The target is an acyl carrier protein from Betaproteobacteria.

Target sequence: MDILTVIRDFLHDRLEIDPATIQPETTLAELQIDSLMLVELIFECEDKFHVTFERDTPAPKNIGELVVIVEEFIAESKKTEQT

Starting antibody Fv, numbered sequentially along each chain: VH: EVQLVESGGGLVQPDGSLRLSCAVSGYSISGGKRWNWIRQAPGKGLEWVASVLSESNIRYNPSVKGRITISRDDSKNTFYLQMNSLRAEDTAVYYCARDMEYVPAGAFDVWGQGTLVTVSS VL: DIQLTQSPSSLSASVGDRVTITCRASQSLAMFDVLLLNWYQQKPGKAPKLLIYAASYLQSGVPSRFSGSGSGTDFTLTISSLQPEDFATYYCQQGYRTPLTFGQGTKVEIK

Folding the sequences together gives this model.
Amino acid sequence: MDILTVIRDFLHDRLEIDPATIQPETTLAELQIDSLMLVELIFECEDKFHVTFERDTPAPKNIGELVVIVEEFIAESKKTEQT
Amino acid sequence: EVQLVESGGGLVQPDGSLRLSCAVSGYSISGGKRWNWIRQAPGKGLEWVASVLSESNIRYNPSVKGRITISRDDSKNTFYLQMNSLRAEDTAVYYCARDMEYVPAGAFDVWGQGTLVTVSS
Amino acid sequence: DIQLTQSPSSLSASVGDRVTITCRASQSLAMFDVLLLNWYQQKPGKAPKLLIYAASYLQSGVPSRFSGSGSGTDFTLTISSLQPEDFATYYCQQGYRTPLTFGQGTKVEIK
């Protein structure tokens, strides 16, 4: 499952945003995404990709940075997802 | 309205076994939420025991791992706590609880009223 | 494991008083700028009731006299004007990582 697709589907379902308008350069501020919604999206990614997010990171500014953060957590979590 | 009702508590001898049930109404147990057991020894604080999201996503407090098993039965809209090799320190009120629906995991927004498990001395 | 230490262990106050309870975590509970610390009220013989989630957000149906604040490791629950029905024990709880843990509790007694 593609990370950008998961993000687009979440934002469509929660904010009714047209997925086609969501690009890597689109800022979270432009989409009016607050920190609670960002954490909820991270937990959605944990469930979809069977991973655990364990560390404090700076908040991403745009969708592309968010994708990178999720990719890094997936790569780090692959061998520890059992617990 | 979502309701959780525990059952199966009672008096049990040391090294005995007991299965607790949490019947859920007003919400499907398979709806993507974590289901939890929390316990409270008489006069003491709260201790998280276990959670289940799915058969492949189960978490235990290390203090109970190996003796306690959480499971769920979607057809009965019910989840369970199987307790084996019971000890006096397992004496507590056992609550079932659901993770909060629209906010980060780890807050418990719906609780049952609890069921008392007493392990005789 | 993340330890949560509440202060005080108990207090007595009069109706109308401002009450403050603190919770200190052994490590940061921040994910981005979200603070994964929750507060519960428990009355004798009853299940806990969620009051505050994510440090500062008021759960639906909870009176506005309850509020929460904090930073990565230090958190506060405030009751702006204590009412007779607020006699209870209060717990903080972290949702940051398993094992999920609770503070030891703070008992609030009305004079």
């Amino acid at each position: 499952m593609d990370i950008l697709t998961v993000i687009r589907d979440f934002l469509h379902d929660r904010l009714e945003i047209d997925p086609a308008t969501i690009q890597p350069e689109t800022t979270l501020a432009e989409l009016q995404i607050d920190s609670l919604m960002l954490v909820e999206l991270i937990f959605e990614c944990e469930d979809k990709f069977h991973v655990t997010f364990e560390r404090d990171t700076p908040a991403p500014k745009n969708i592309g940075e968010l994708v990178v953060i999720v990719e890094e957590f997936i790569a780090e979590s692959k061998k520890t997802e059992q617990t | 309205e979502v309701q959780l009702v525990e059952s199966g508590g009672g008096l049990v001898q040391p090294d005995g076994s007991l299965r607790l049930s949490c019947a859920v109404s007003g919400y499907s147990i398979s709806g993507g939420k974590r289901w939890n057991w929390i316990r409270q020894a008489p006069g003491k604080g709260l201790e998280w025991v276990a959670s289940v999201l799915s058969e492949s996503n189960i978490r235990y407090n290390p203090s109970v791992k190996g003796r306690i098993t959480i499971s769920r039965d979607d057809s009965k809209n019910t989840f369970y706590l199987q307790m084996n090799s019971l000890r006096a320190e397992d004496t507590a009120v056992y609550y079932c609880a659901r993770d909060m629906e629209y906010v980060p995991a780890g807050a418990f927004d719906v609780w049952g009223q609890g069921t008392l498990v007493t392990v005789s001395s | 494991d993340i330890q949560l230490t509440q202060s005080p262990s108990s207090l007595s106050a009069s109706v109308g008083d401002r009450v403050t309870i603190t919770c200190r975590a052994s490590q940061s509970l921040a994910m981005f700028d979200v603070l994964l610390l929750n507060w519960y009220q428990q009355k004798p013989g009853k299940a806990p009731k969620l009051l505050i989630y994510a440090a500062s957000y008021l759960q639906s149906g909870v009176p506005s006299r309850f509020s929460g604040s904090g930073s990565g490791t230090d958190f506060t629950l405030t009751i702006s004007s204590l009412q007779p029905e607020d006699f209870a024990t209060y717990y903080c709880q972290q949702g940051y990582r398993t094992p999920l843990t609770f503070g030891q509790g703070t008992k609030v007694e009305i004079k």

All structures and binding changes here are computed predictions, with nothing measured in the lab.

Carrying heavy-chain L53I+P104D+A105Y and light-chain F32I, the first variant is predicted to bind like the start, our parent sequence. The pose shifts. Heavy-chain I53 settles against target D47, and Y105 trades target F43 for L36 and V39. Heavy-chain D104 gives up proline's hydrophobic contacts for a backbone hydrogen bond to target E40, bringing its charge near the acidic E44 and D47. Light-chain I32 keeps only L38 and A59 of the target pocket that phenylalanine filled. Gains and losses may cancel, and we keep the parent.

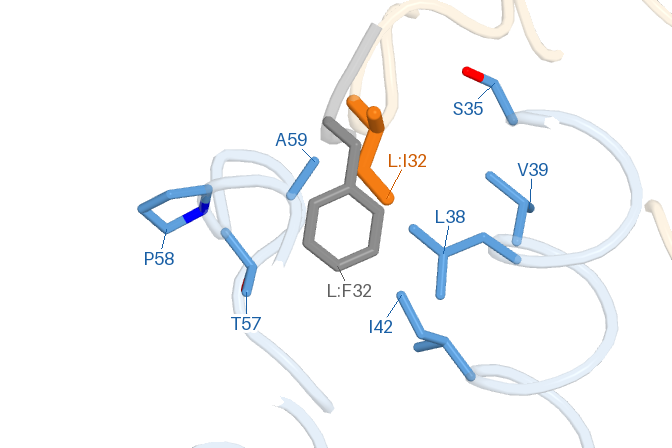
Light-chain F32I near target L38, I42 and A59, with the old side chain gray, the new one orange and target residues blue. Only one of the repeated predictions is pictured each time, with dashes for its possible hydrogen bonds; some don't hold up in repeat predictions, and the text doesn't count them.

After light-chain L36P+A54V+Y57S, predicted binding remains comparable. P36 loses a glancing contact with target F43, V54 only grazes target L36 as alanine did, and S57 gives up tyrosine's packing there. New heavy-chain contacts with target F10, D13 and R14 may compensate. The parent stays.

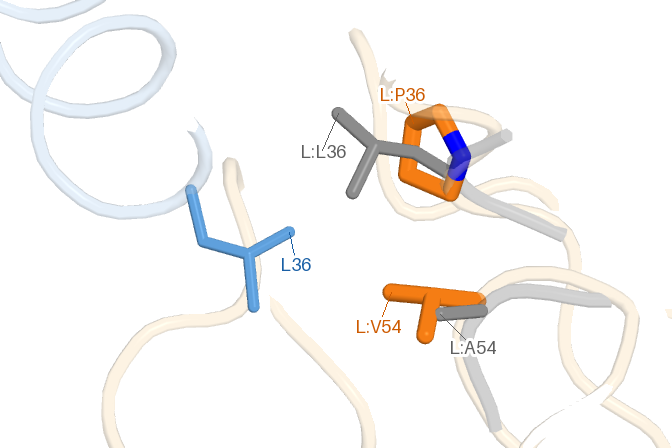
Light-chain L36P+A54V near target L36, with the old binder laid onto the new pose.

For heavy-chain G106R with light-chain Y96R+R97E, the predicted strength of binding grows. In CDR-H3, R106 lies against target F43, where glycine made no steady contact. In CDR-L3, R96 hydrogen-bonds to the backbone of target F53, whereas tyrosine only brushed R55, and E97 comes to the edge of target T52 and E54. Long, positive side chains plausibly suit this acidic surface, though we cannot divide the credit. This becomes the parent sequence.

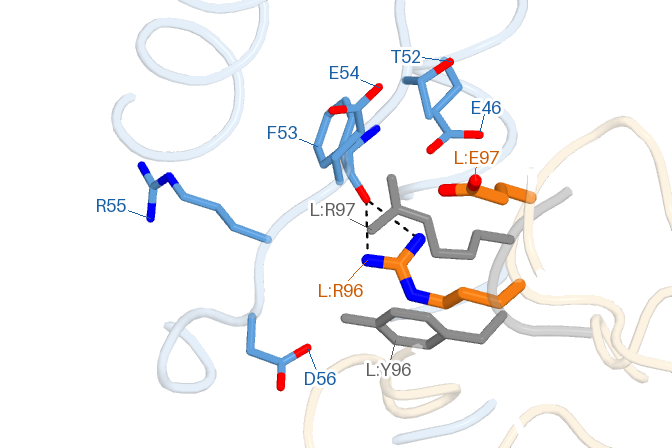
Light-chain Y96R+R97E beside target T52, F53, E54, R55 and D56.

Next comes heavy-chain Y102I+P104K with light-chain F32Y, and the computed verdict is strongly detrimental. Heavy-chain I102 loses tyrosine's contact with target R14. K104 merely skims target E40, where proline packed on L36, V39, E40 and F43, and the salt bridge from heavy-chain R34 to target D47 disappears. Light-chain Y32 stays in the pocket and hydrogen-bonds to target T57. The trouble seems to lie with the heavy chain, and we keep the parent.

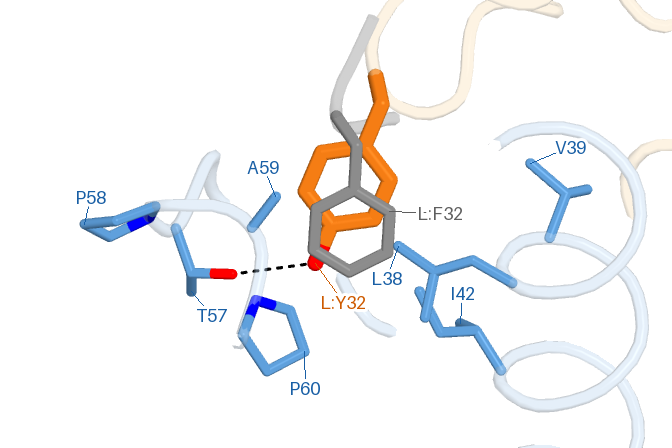
Light-chain F32Y among target L38, I42, T57, P58, A59 and P60.

The model says heavy-chain V103P with light-chain T98P strengthens the interface. Neither original residue had a steady contact. Now heavy-chain P103 packs on target L36, and light-chain P98 lightly touches target T52. Proline restricts the backbone, so these substitutions may also help hold their loops in a useful shape. Both are carried forward.

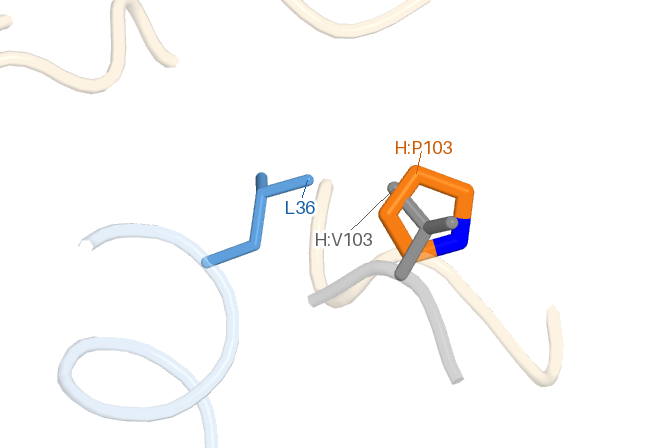
Heavy-chain V103P beside target L36.

Carrying heavy-chain Y102E alone, the binder is predicted to bind better than its parent. Tyrosine packed on target E40, while glutamate hardly reaches it, so the direct contacts do not explain the gain. The loop does seem to resettle: heavy-chain P103 picks up target M37 and E40, as P104 lets go of E40 and F43. E102 joins the parent sequence.

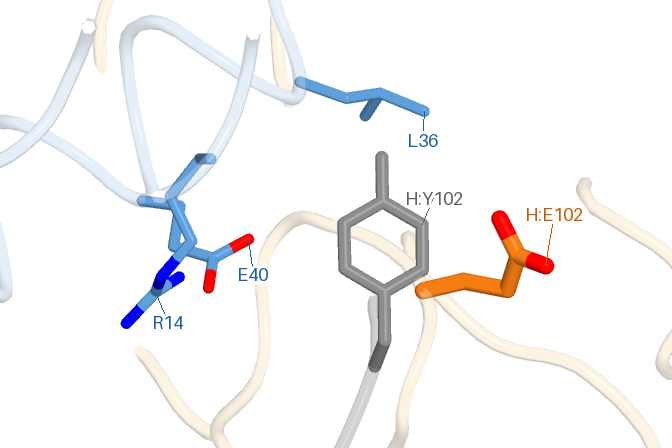
Heavy-chain Y102E near target R14, L36 and E40.

After light-chain D33Y, predicted binding deteriorates. This CDR-L1 aspartate hydrogen-bonded to target S35, whereas tyrosine only brushes target D56. Some heavy-chain hydrogen bonds also change, but a reasonable inference is that a small acceptor suits this spot better than a bulky ring. We keep D33.

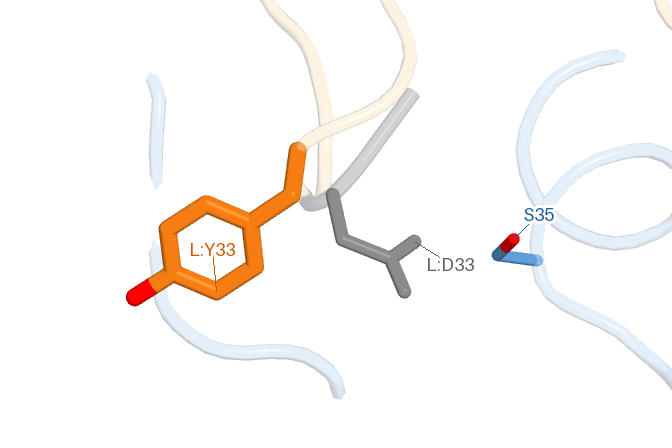
Light-chain D33Y beside target S35.

For heavy-chain P104H+R106F with light-chain F32Y+V34W, predicted binding strength shrinks sharply. The variant cannot be placed reliably on the target, so we can only examine what was replaced. Heavy-chain P104 sat on target L36 and V39, and R106 combined packing on F43 with a salt bridge to E46. Light-chain F32 filled its pocket, and V34 fitted against target S35, L36 and V39. Crowding and the lost charge are both possible causes. The parent stays.

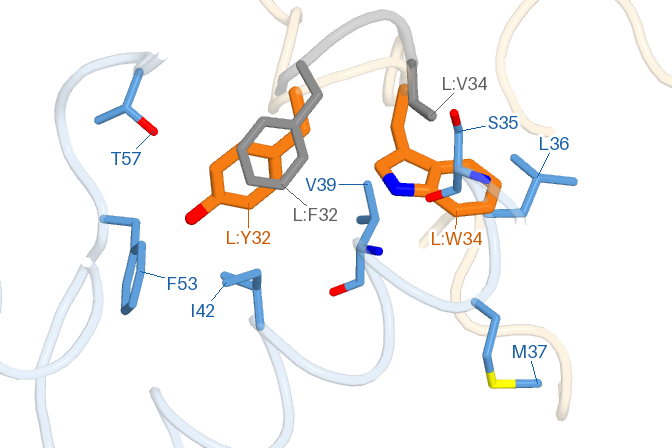
Light-chain F32Y+V34W near target S35, L36, V39, I42 and T57, with the variant laid onto the earlier design's pose.

Now take heavy-chain P104K+A105L with light-chain F32Y+L100Y, where the computed verdict is beneficial. Heavy-chain K104 leaves proline's place on target L36 and V39, lies along E40, F43 and E44, and forms salt bridges with E44 and D47. Heavy-chain L105 covers target L36 and F43, where alanine touched E40. Light-chain Y32 hydrogen-bonds to target T57, and Y100 newly grazes E46.

We saw P104K and F32Y together in a much poorer variant, so context matters. Perhaps leucine now supplies the hydrophobic cover that proline gave, though the rest of the loop has changed too. The whole set enters the parent sequence.

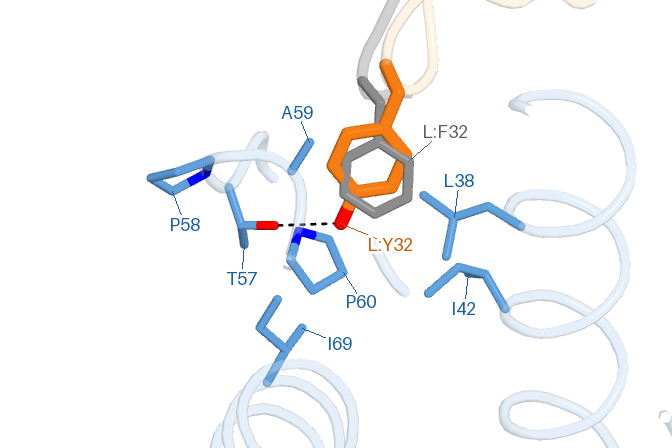
Light-chain F32Y among target L38, I42, T57, P58, A59, P60 and I69.

The model says heavy-chain N57R+R59L with light-chain Y32N+G95Y greatly weakens the interface. In CDR-H2, R57 still touches target H50 but loses asparagine's hydrogen bonds, and L59 drops those to V51 and T52. Light-chain N32 barely reaches the pocket that tyrosine filled. Light-chain Y95 packs more fully on target F43 than glycine did, but other light-chain contacts fall away. The emptied pocket is one plausible cause among several, and we keep the parent.

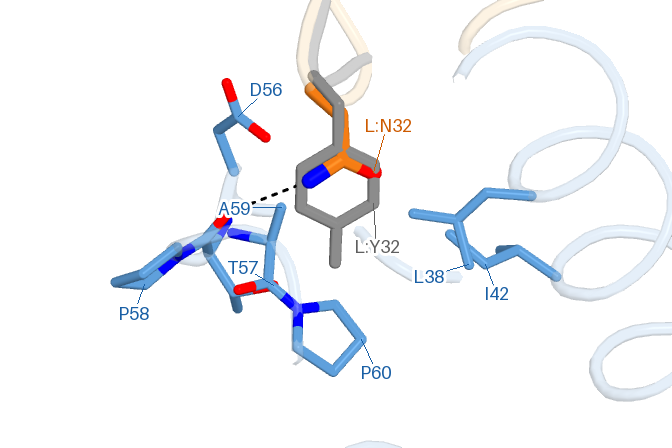
Light-chain Y32N near target L38, I42, T57, P58, A59 and P60.

Carrying heavy-chain R34H+K104Y, the binder is expected to bind worse than the parent. Both new residues hydrogen-bond to target D47, and Y104 retains lysine's packing, but the salt bridges from both positions are gone. Others form elsewhere, apparently without making up the loss. This suggests that target E44 and D47 prefer charged partners here. The parent stays.

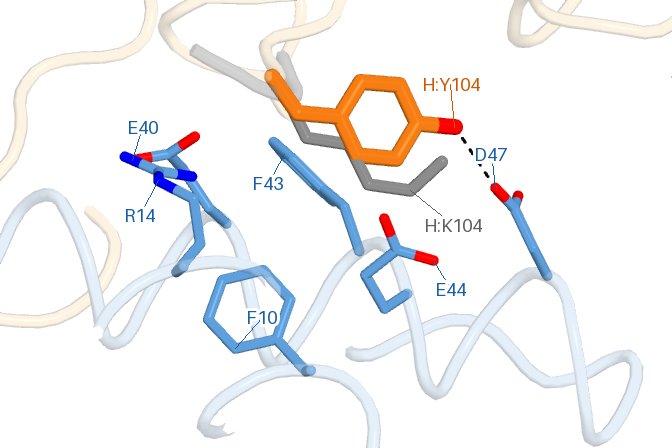
Heavy-chain K104Y beside target E40, F43, E44 and D47.

After heavy-chain E101M+L105W with light-chain G95D, modelled binding deteriorates. Heavy-chain M101 loses glutamate's salt bridge and backbone hydrogen bond to target R14. W105 extends leucine's packing to target V39 and E40, but light-chain M31 loses target F43, which D95, like glycine, only skims. A broader ring apparently does not offset these losses, and nothing is carried forward.

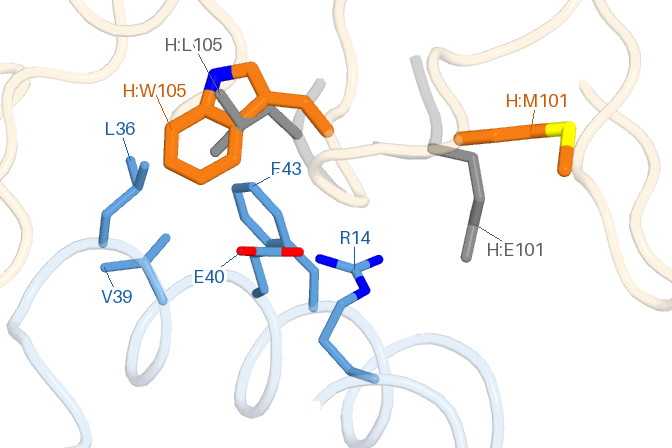
Heavy-chain L105W+E101M near target R14, L36, V39, E40 and F43.

For heavy-chain R34T+E102G, the predicted strength of binding shrinks. Short, neutral T34 barely reaches target D47, where arginine formed a salt bridge. G102 grazes target R14 just as glutamate did, but may loosen the loop: heavy-chain E101 loses its backbone hydrogen bond to R14, and L105 slips off target F43. Either substitution could be responsible, and we keep the parent.

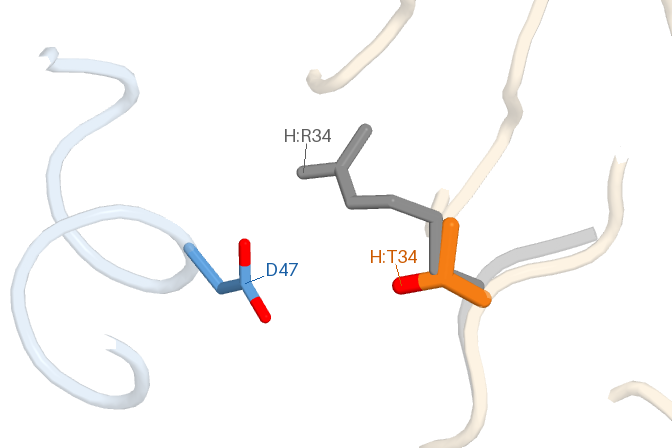
Heavy-chain R34T beside target D47.

For heavy-chain P103K+R106G with light-chain M31F+E97G, the computed verdict is strongly detrimental. Heavy-chain K103 keeps proline's contacts with target L36 and E40, and light-chain F31 adds target F53 to methionine's V39, I42 and F43. Both glycines, however, lose contact. Light-chain E97 had rested on target E54, while heavy-chain R106 had packed on F43 and paired with E46 and D47. Losing that arginine probably matters, as may losing proline's rigidity. The parent stays.

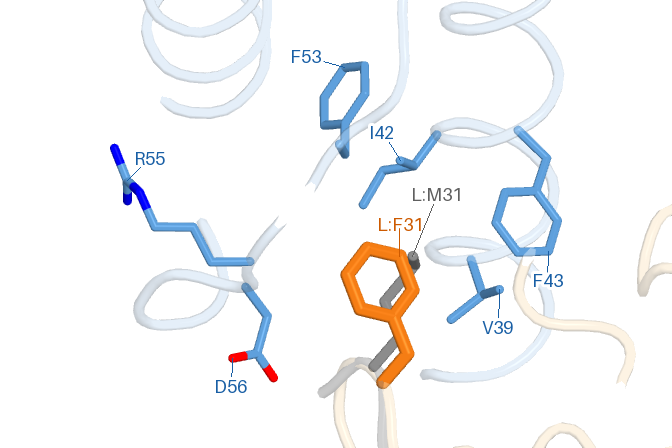
Light-chain M31F near target V39, I42, F43 and F53.

The model says heavy-chain P103K with light-chain L36W+E97K severely weakens the interface. No reliable pose emerges to explain why. Light-chain L36 had packed on target V39 and F43, where tryptophan might be too large. Light-chain K97 looks like a sensible partner for target E54, yet the combination fares badly. This variant and the previous one both replace heavy-chain P103 and light-chain E97, so we cannot separate their effects. We keep the parent.

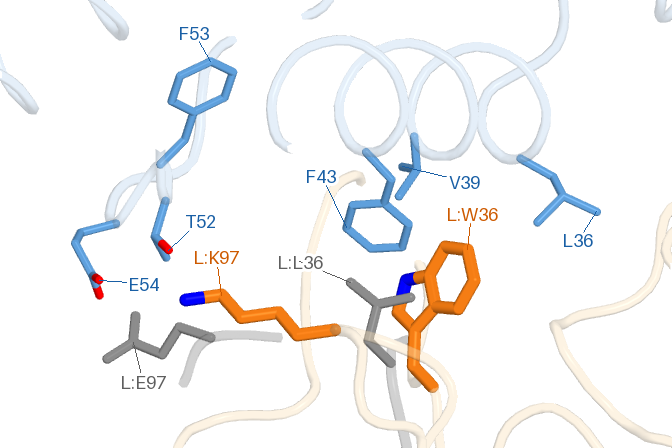
Light-chain L36W+E97K near target V39, F43, T52 and E54.

Carrying light-chain Y32F alone, the binder is predicted to bind like the parent. Phenylalanine loses the hydrogen bond to target T57 but packs against it, along with L38, I42, P58, A59 and P60. The hydroxyl therefore seems dispensable, and the earlier gain that included F32Y probably came from its companions. Y32 stays.

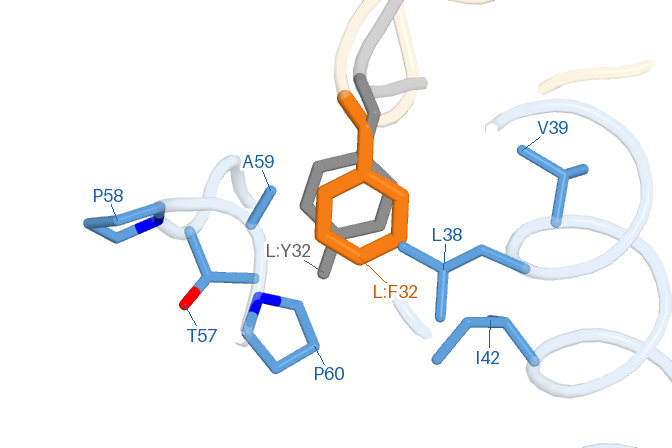
Light-chain Y32F among target L38, I42, T57, P58, A59 and P60.

After heavy-chain R59A with light-chain R96K, predicted binding remains comparable. Heavy-chain A59 gives up the hydrogen bonds to target V51 and T52. Light-chain K96 loses the bond to the backbone of target F53 but preserves the salt bridge with D56. These hydrogen bonds appear to contribute little, and the parent is unchanged.

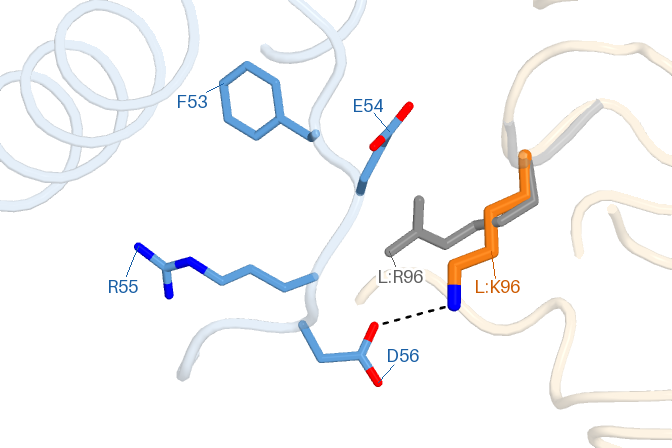
Light-chain R96K beside target F53, E54, R55 and D56.

For heavy-chain N57D, the predicted strength of binding persists. Aspartate keeps asparagine's packing and hydrogen bond with target H50, but loses the bond to the backbone of target D47 and sits near its negative charge. The similar shape may be enough here. We keep N57.

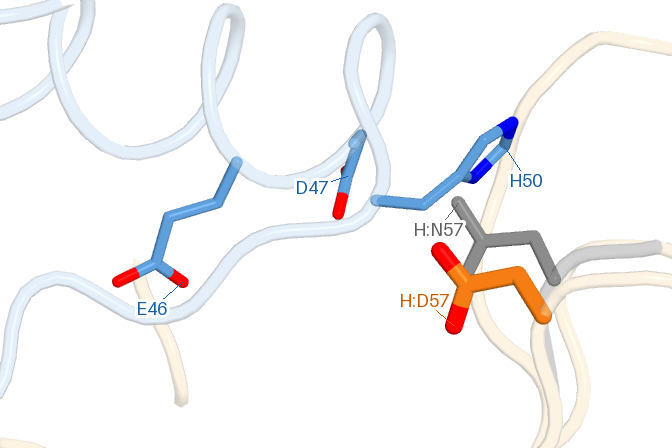
Heavy-chain N57D near target E46, D47 and H50.

The best design overall carries heavy-chain Y102E+V103P+P104K+A105L+G106R and light-chain F32Y+Y96R+R97E+T98P+L100Y. It is predicted to bind far better than the start, with a confidently modelled interface.

Final sequences: VH: EVQLVESGGGLVQPDGSLRLSCAVSGYSISGGKRWNWIRQAPGKGLEWVASVLSESNIRYNPSVKGRITISRDDSKNTFYLQMNSLRAEDTAVYYCARDMEEPKLRAFDVWGQGTLVTVSS VL: DIQLTQSPSSLSASVGDRVTITCRASQSLAMYDVLLLNWYQQKPGKAPKLLIYAASYLQSGVPSRFSGSGSGTDFTLTISSLQPEDFATYYCQQGREPPYTFGQGTKVEIK

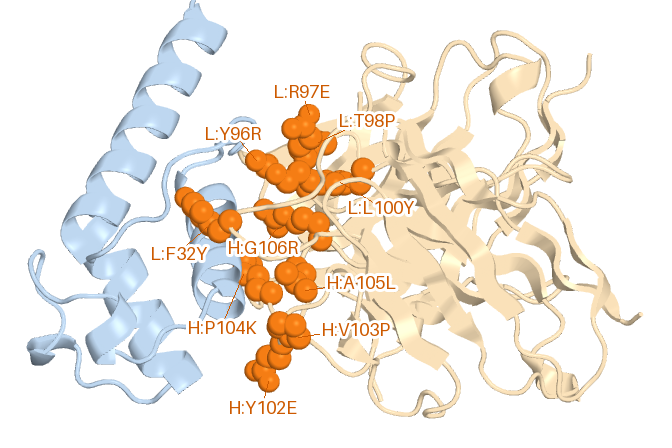
The whole final complex, with the target pale blue, the binder pale orange and side chains that differ from the start shown as orange spheres.

So what does this target want? The predictions favor hydrophobic cover over its helical L36, V39, I42 and F43, supplied by heavy-chain P103 and L105 and light-chain M31, V34 and L36. They favor an aromatic ring at light-chain 32, either phenylalanine or tyrosine, in the pocket between target L38, I42 and the loop from T57 to P60.

Around that core, they favor complementary charge: heavy-chain R34, K104 and R106 for target E44, E46 and D47, arginine or lysine at light-chain 96 for target D56, and heavy-chain E101 for target R14. Light-chain D33 suits target S35, and glutamate is preferred to tyrosine at heavy-chain 102, for reasons the contacts leave open. Heavy-chain 57 and 59 appear more tolerant.

The predictions argue against removing those salt bridges, replacing heavy-chain P103, or putting bulky rings at light-chain 33, 34 and 36. Most of these preferences come from combined substitutions, so each should be read in the context of its neighbors.